# Shaping a Minibinder for a TetR Family Regulator

Our target was a TetR family transcriptional regulator from Actinomycetes.

Target sequence: MPWDTARTRERLLEAGSRQFAATGFAGTSVADIGRDSGVNKERLYAYFGSKREFFDHVLAYRLDGLLDDLDVPGTGPEAVGAWAGLLWDRYVADPDIARLLAWEGLELDGPAAAAHRTSACAEVTRRLQDVLPTADEQAARHLLLSVITLVTGAWTLSGLAALVTPADDRNDRRAATVRHAVVLARAVQTP

Starting minibinder: MSSKEEFYRLLAELGEKNPDNARAWLAVVEELKGEGIDDEEIYETLTDPLKKFMRDEEEADRARR

Structure prediction before any mutation:
């Protein structure tokens, strides 16, 4: 989109976030987005080009910066656990993010906003190497992916979680996830 | 054919079937002009989105039958 009416664009993106998180690309109509946003569907096309391009923009809008503000506090494997806890808390505050990540994986051939998100992932990878100085870059990349997967799975595999740990509440699962992230971090610190 | 001529040709076609939709696209054009965007840029930018809108509306109409 070569121009921007920021308030109308934001209302569309926020409505798209809610609708696509709930029912995905295929399950959401442009009419649903219009009703949710109070912005007519013609403006969606005018600003974003198509429903598919709009979906890509919604993913970029919600997923951009997901990792930017997550500092890896401290040093050592416990820092990785703390980081996993911060990501977990981000999803508690905004569970639509985890749902959009799941829909992205199911419905797109590749990541939305790839250039920016690649840079964000590279920065977290470097921070993981800073806190785990014996981990090489490839080990840190695998650790990043493993920790994100572990945390995100609590939302995307919630039905399975209910079967496997029926007595757990969300805090129980958070604590286990943090402990397991620490274990994974220790594993990449080879002697 | 200029981008303006093509845009208005498509809009007329849309208006024969869906006058309210055509009016909404005109309102978008006027909004963009009010923001100071050059006329030629507006039509160059909006023509492909309008085509996609018209195609999707036709598909939606078929699906409702």
């Amino acid at each position: 989109m070569p121009w921007d009416t920021a308030r109308t664009r934001e209302r569309l993106l926020e409505a798209g976030s809610r609708q696509f998180a709930a029912t995905g690309f295929a399950g959401t109509s442009v009419a649903d987005i219009g009703r949710d946003s109070g912005v007519n569907k013609e403006r969606l096309y005018a600003y974003f080009g198509s429903k598919r391009e709009f979906f890509d923009h919604v993913l970029a809008y919600r997923l951009d910066g997901l990792l930017d503000d997550l500092d890896v506090p401290g040093t050592g494997p416990e820092a990785v656990g703390a980081w996993a806890g911060l990501l977990w808390d981000r999803y508690v505050a905004d569970p639509d993010i985890a749902r959009l990540l799941a829909w992205e994986g199911l419905e797109l051939d590749g990541p939305a906003a790839a250039a920016h998100r690649t840079s964000a992932c590279a920065e977290v990878t470097r921070r993981l190497q800073d806190v785990l100085p014996t981990a090489d870059e490839q080990a840190a990349r695998h650790l990043l992916l493993s920790v994100i997967t572990l945390v995100t799975g609590a939302w995307t595999l919630s039905g399975l979680a209910a079967l496997v740990t029926p007595a757990d509440d969300r805090n129980d699962r958070r604590a286990a996830t943090v402990r397991h992230a620490v274990v994974l971090a220790r594993a990449v610190q080879t002697p | 054919m200029s981008s303006k001529e093509e845009f208005y040709r498509l809009l007329a076609e849309l208006g024969e079937k869906n006058p309210d939709n055509a009016r909404a696209w005109l309102a978008v054009v006027e909004e963009l002009k009010g923001e100071g965007i050059d006329d030629e840029e507006i039509y160059e930018t909006l023509t492909d989105p309008l085509k996609k809108f018209m195609r999707d509306e036709e598909e939606a109409d078929r699906a409702r039958r």

Every structure here was modelled, and every binding outcome was predicted from those models rather than measured.

## Along the binder's second and third helices

Let's begin with two swaps in the binder's third helix, L46Y and F53Y. L46 had rested against the target's W3 and A46, and F53 against its K41, E42 and Y45. When the binder took both, the complex was predicted to form far less readily. No reliable arrangement emerged. The tyrosines may have been too bulky or polar, but we couldn't blame either alone, and the starting design remained the incumbent, our best so far.

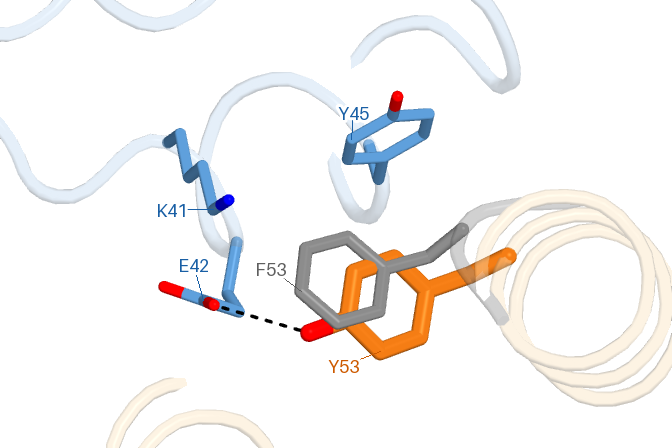
The binder's F53Y swap, with the old side chain in gray, the new one in orange, and target K41, E42 and Y45 in blue. Only one of the repeated predictions is pictured each time, with dashes for its possible hydrogen bonds; the text goes by what most predictions agree on, which may be fewer bonds.

In the second helix, E31R replaced a glutamate that made a salt bridge to target R43 and a hydrogen bond to target Y47. With this swap, the binder's predicted grip was far worse. The model couldn't place it with any certainty, plausibly because one arginine now repelled another.

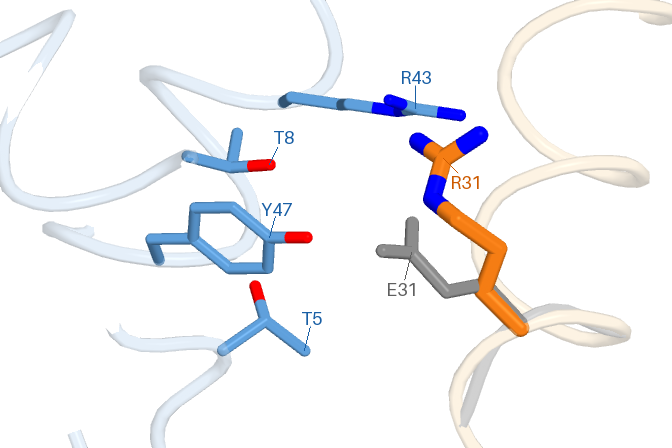
E31R, laid onto the earlier design's pose, with target T5, T8, R43 and Y47.

K52N, in the third helix, replaced a lysine that lay against target Y45 and paired with target E53. This raised a flag for a possible affinity gain. The asparagine gave up the salt bridge but kept target Y45, touched S50 and hydrogen-bonded to the backbone of G49. A short polar side chain apparently suited that target loop, and this variant became the incumbent.

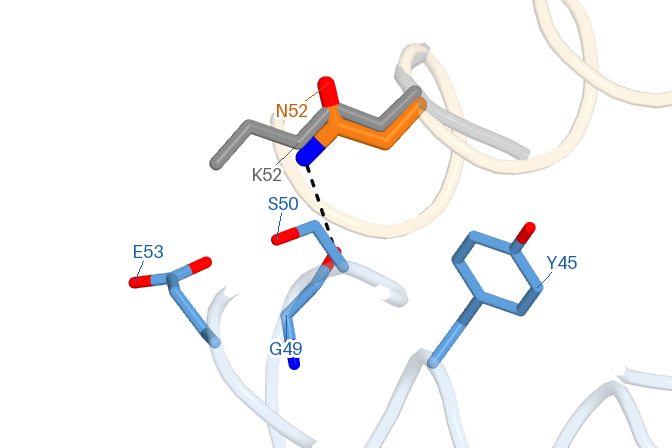
K52N beside target Y45, G49, S50 and E53.

L46V shortened the binder leucine that, in this incumbent, touched target A46. Predicted binding went down, so leucine stayed. Valine made no lasting contact, probably because it couldn't reach the target's small alanine.

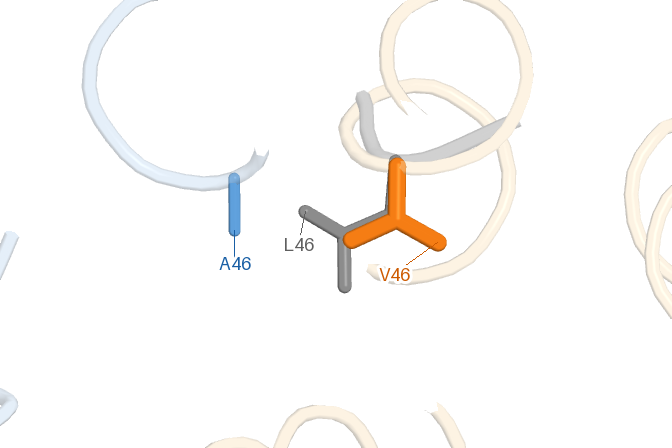
L46V beside target A46.

The next variant combined V28F in the second helix with D56E in the third. V28 had leaned on target R43, while D56 had touched and hydrogen-bonded to target Y45. Given both swaps, the complex was predicted to form more readily.

F28 spread across target E42, R43 and A46. E56 kept the hydrogen bond to target Y45, met S50 and K51, and bonded to the backbone of the target's K51 and R52. Elsewhere, binder N21 gained a hydrogen bond to target K41, and binder E35 a salt bridge to target R43. Extra reach may have helped at either swapped position, and both swaps went into the incumbent.

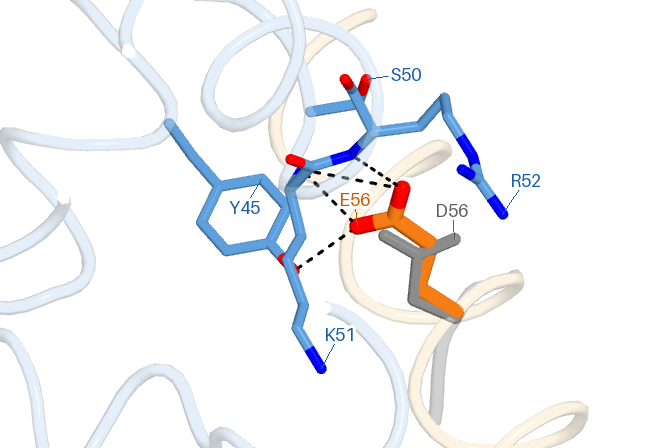
D56E, with the old binder laid onto the new pose, near target Y45, S50, K51 and R52.

## The second helix and the loop beyond it

E35A removed the binder glutamate that now paired with target R43. With alanine there, the modelled grip was worse. A35 had no stable partner, and binder I37 and T45 lost touch with target W3. The long side chain may have helped hold this edge of the interface in place.

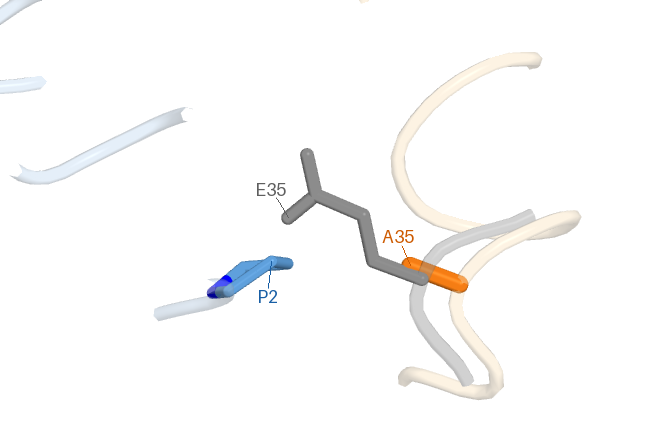
E35A, with the old binder laid onto the new pose, near target P2.

Toward the other end of that helix, N21S replaced the asparagine that hydrogen-bonded to target K41. The prediction flagged this as possibly making no difference to affinity. Serine touched and bonded to target E42 instead, and binder A24 and W25 gained contacts while binder E35 lost its salt bridge. It looked like an even trade, and the incumbent kept N21.

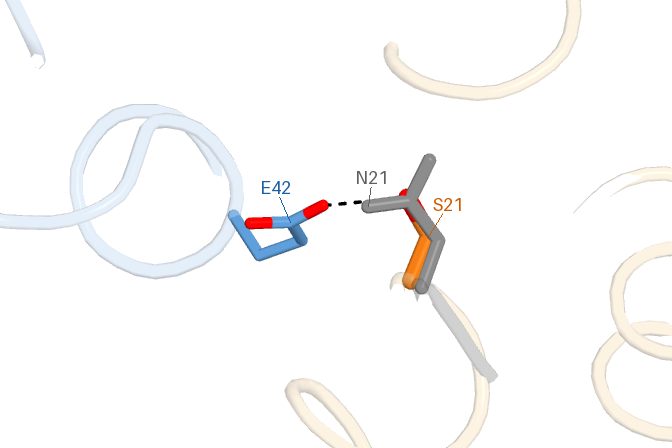
N21S, with the old binder laid onto the new pose, near target E42.

Then came F28H with E41N. Binder F28 had covered target E42, R43 and A46, whereas binder E41, in the third helix, had only grazed target W3. Computed binding fell far below the incumbent's. Histidine retained only target R43, and N41 made no sustained contact. Losing the phenyl ring's broad coverage seemed the likelier cause, though neither swap was tested alone.

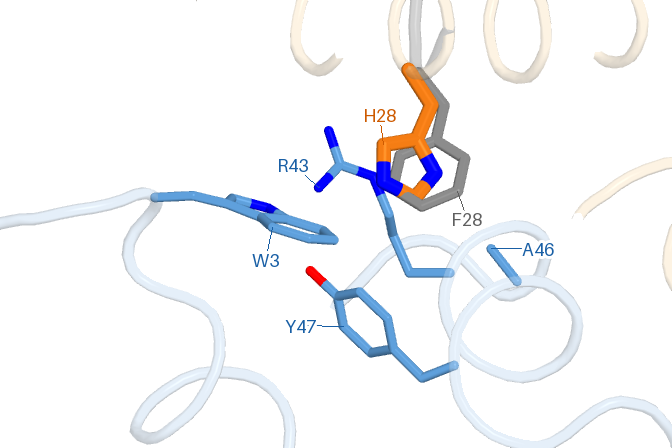
F28H, with the old binder laid onto the new pose, near target W3, R43, A46 and Y47.

A24K and E35D changed a binder alanine that brushed target K41 and E42, and the glutamate paired with target R43. When the binder carried both, the complex was expected to form far less readily. The lysine merely skimmed target E42, with no salt bridge, and the aspartate found no regular partner. Perhaps the former was too large for its spot, or the latter too short despite keeping the charge.

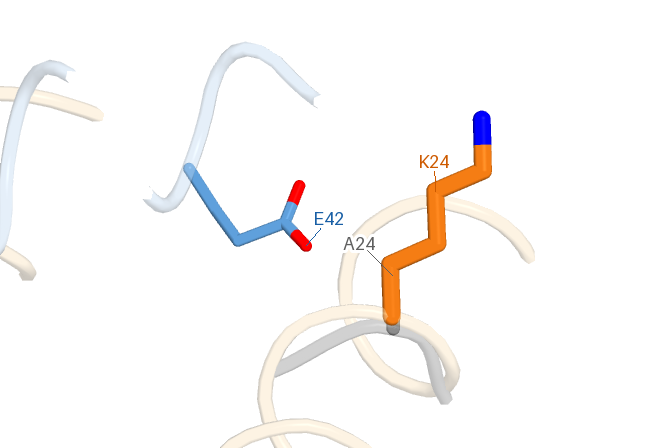
A24K, with the old binder laid onto the new pose, near target E42.

D38T altered a binder loop residue that had no persistent contact with the target. With threonine, the predicted grip was about the same. It didn't engage the target either, which probably explained the indifference, and the swap wasn't kept.

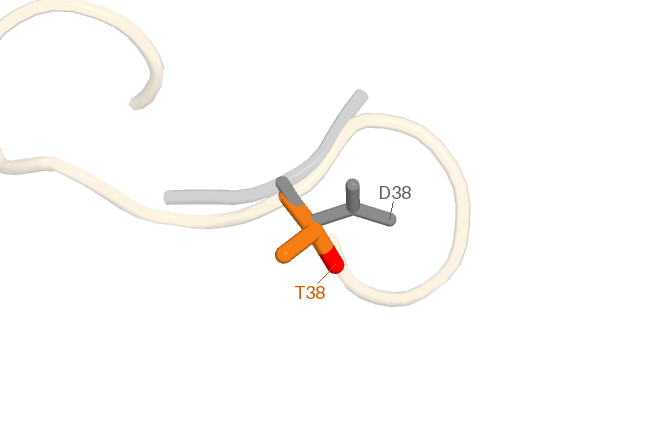
D38T in the binder's loop, with no target residue close enough to draw.

## Around the target's W3 and its K41 to S50 stretch

L46H and N52I came together in the third helix. L46 had touched target A46, and N52 had nestled against target Y45, G49 and S50, bonding to the G49 backbone. The flag here was for a possible large loss of affinity. Histidine still reached target A46, and isoleucine still met target Y45 and S50, but the backbone bond was gone, since isoleucine's side chain has no donor. That loss, a polar ring in place of leucine, or both could have been responsible.

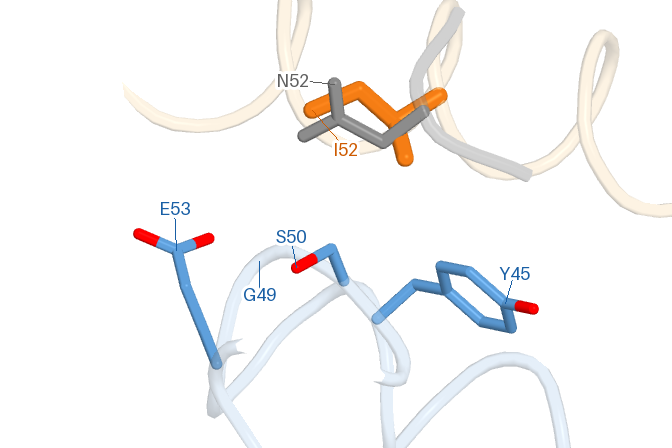
N52I beside target Y45, G49, S50 and E53.

Next we had E31A with the loop swap I37M. E31 had hydrogen-bonded to target N40 and paired with target R43, and I37 had rested on target W3. Predicted binding was flat against the incumbent, so neither swap was carried forward. Methionine kept the tryptophan contact, while alanine held on to nothing. Think back to E31R: unless methionine was masking a loss here, the salt bridge was dispensable, and the earlier trouble more likely came from adding arginine.

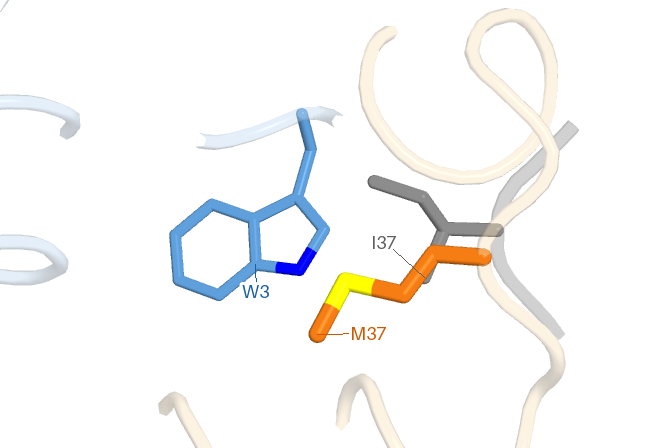
I37M beside target W3.

I37M appeared again, now with L46D, at binder positions that had touched target W3 and A46 respectively. Under these swaps, the complex was predicted to form far less readily. The model offered no dependable placement. Since methionine had seemed tolerable a moment ago, suspicion fell on aspartate, whose charge would be costly to bury against a nonpolar patch.

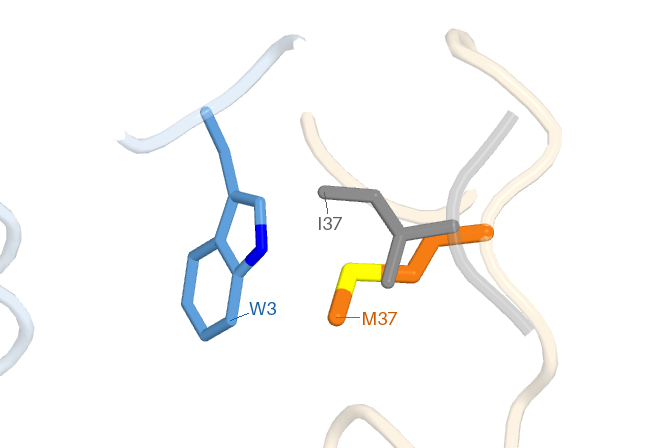
I37M, with the variant laid onto the earlier design's pose, near target W3.

F53L replaced the binder's aromatic ring lying against target K41 and Y45. With leucine, the computed grip was far worse. It still touched target Y45 but no longer K41, and binder N52 lost its own contact with that tyrosine. Being hydrophobic was apparently not enough, and the position seemed to need a broad, flat ring.

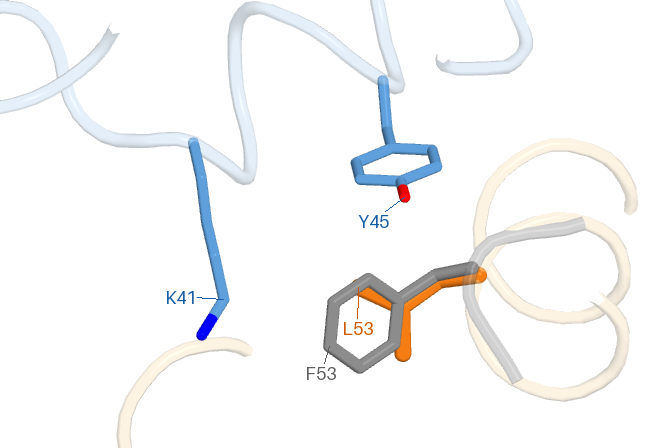
F53L beside target K41 and Y45.

In the second helix, N21S returned alongside L32M. N21 had hydrogen-bonded to target K41, and L32 had sat against target W3. This pair was flagged for a possible affinity gain, and the variant became the incumbent.

Serine again bonded to target E42, and methionine stayed on target W3. Binder F28 now reached that tryptophan too, while binder I37 and T45 left it and binder E35 lost its salt bridge. Because N21S alone had been neutral on the same incumbent, L32M appeared to make the difference, by itself or together with serine. Its flexible chain may have let the helix settle differently around the tryptophan.

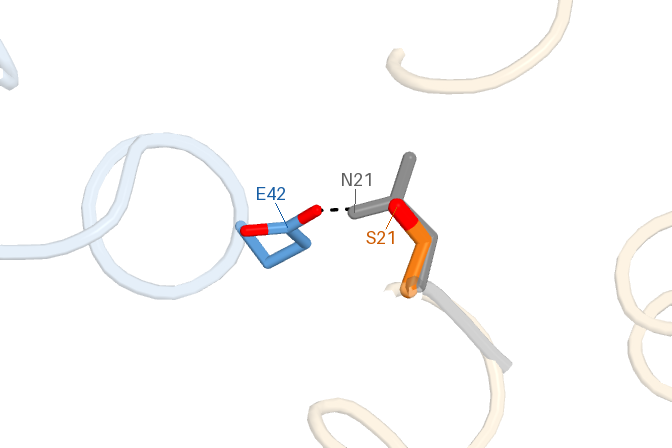
N21S, with the old binder laid onto the new pose, beside target E42.

Now consider E35I with N52H. In the new incumbent, binder E35 had lain along target P2 and W3 and bonded to the W3 backbone. Binder N52 had touched target Y45 and S50 and bonded to the G49 backbone. Modelled binding went down, and the incumbent stood. Isoleucine made no durable contact, and histidine kept target Y45 and S50 without the hydrogen bond. Each position had lost a link to the target's backbone, and either loss could have mattered.

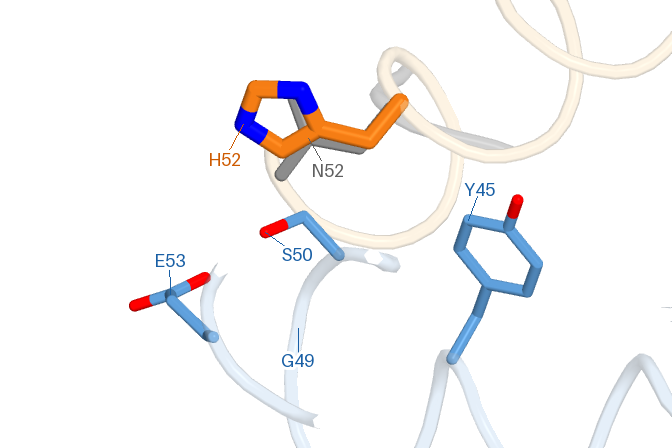
N52H beside target Y45, G49, S50 and E53.

## The interface as a whole

The best design carried N21S, V28F, L32M, K52N and D56E. It was predicted to bind far better than the starting design, and its interface was modelled with confidence.

Final minibinder: MSSKEEFYRLLAELGEKNPDSARAWLAFVEEMKGEGIDDEEIYETLTDPLKNFMREEEEADRARR

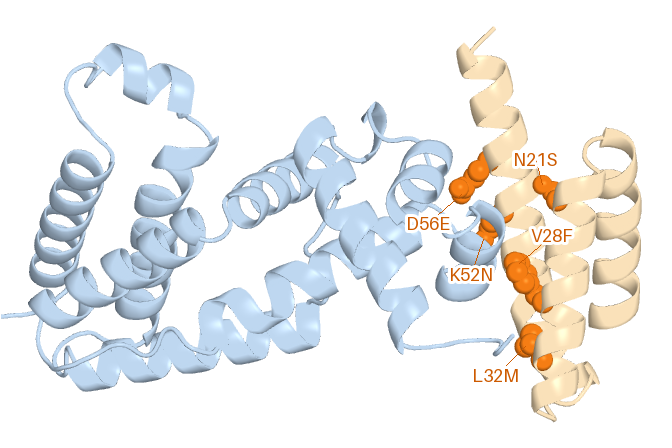
The whole final complex, with the target in pale blue, the binder in pale orange, and the side chains that differ from the start as orange spheres.

So what did this target want? The predictions favored aromatic coverage of the target helix running through K41 to A46, supplied by binder W25, F28 and F53. The evidence was cleanest for F53, since F28 changed only alongside other swaps and W25 was never varied. Against target W3, they favored nonpolar side chains with some reach: methionine at binder position 32 and leucine at 46.

Around that core, they favored polar side chains that could bond to the target's backbone, namely asparagine at binder position 52 and glutamate at 35 and 56, though E56 was never tested alone. Serine and asparagine did about equally well at binder position 21. Salt bridges seemed more negotiable. Binder E31 and E57 paired with target R43 and K41 in the final model, but other bridges disappeared as predicted binding improved.

As for what to avoid, the predictions argued against arginine at binder position 31, alanine at 35, valine at 46 and leucine at 53. More tentatively, from paired swaps, they disfavored polar or charged residues at 46, histidine at 28, and replacements at 52 that gave up the hydrogen bond to the target's loop.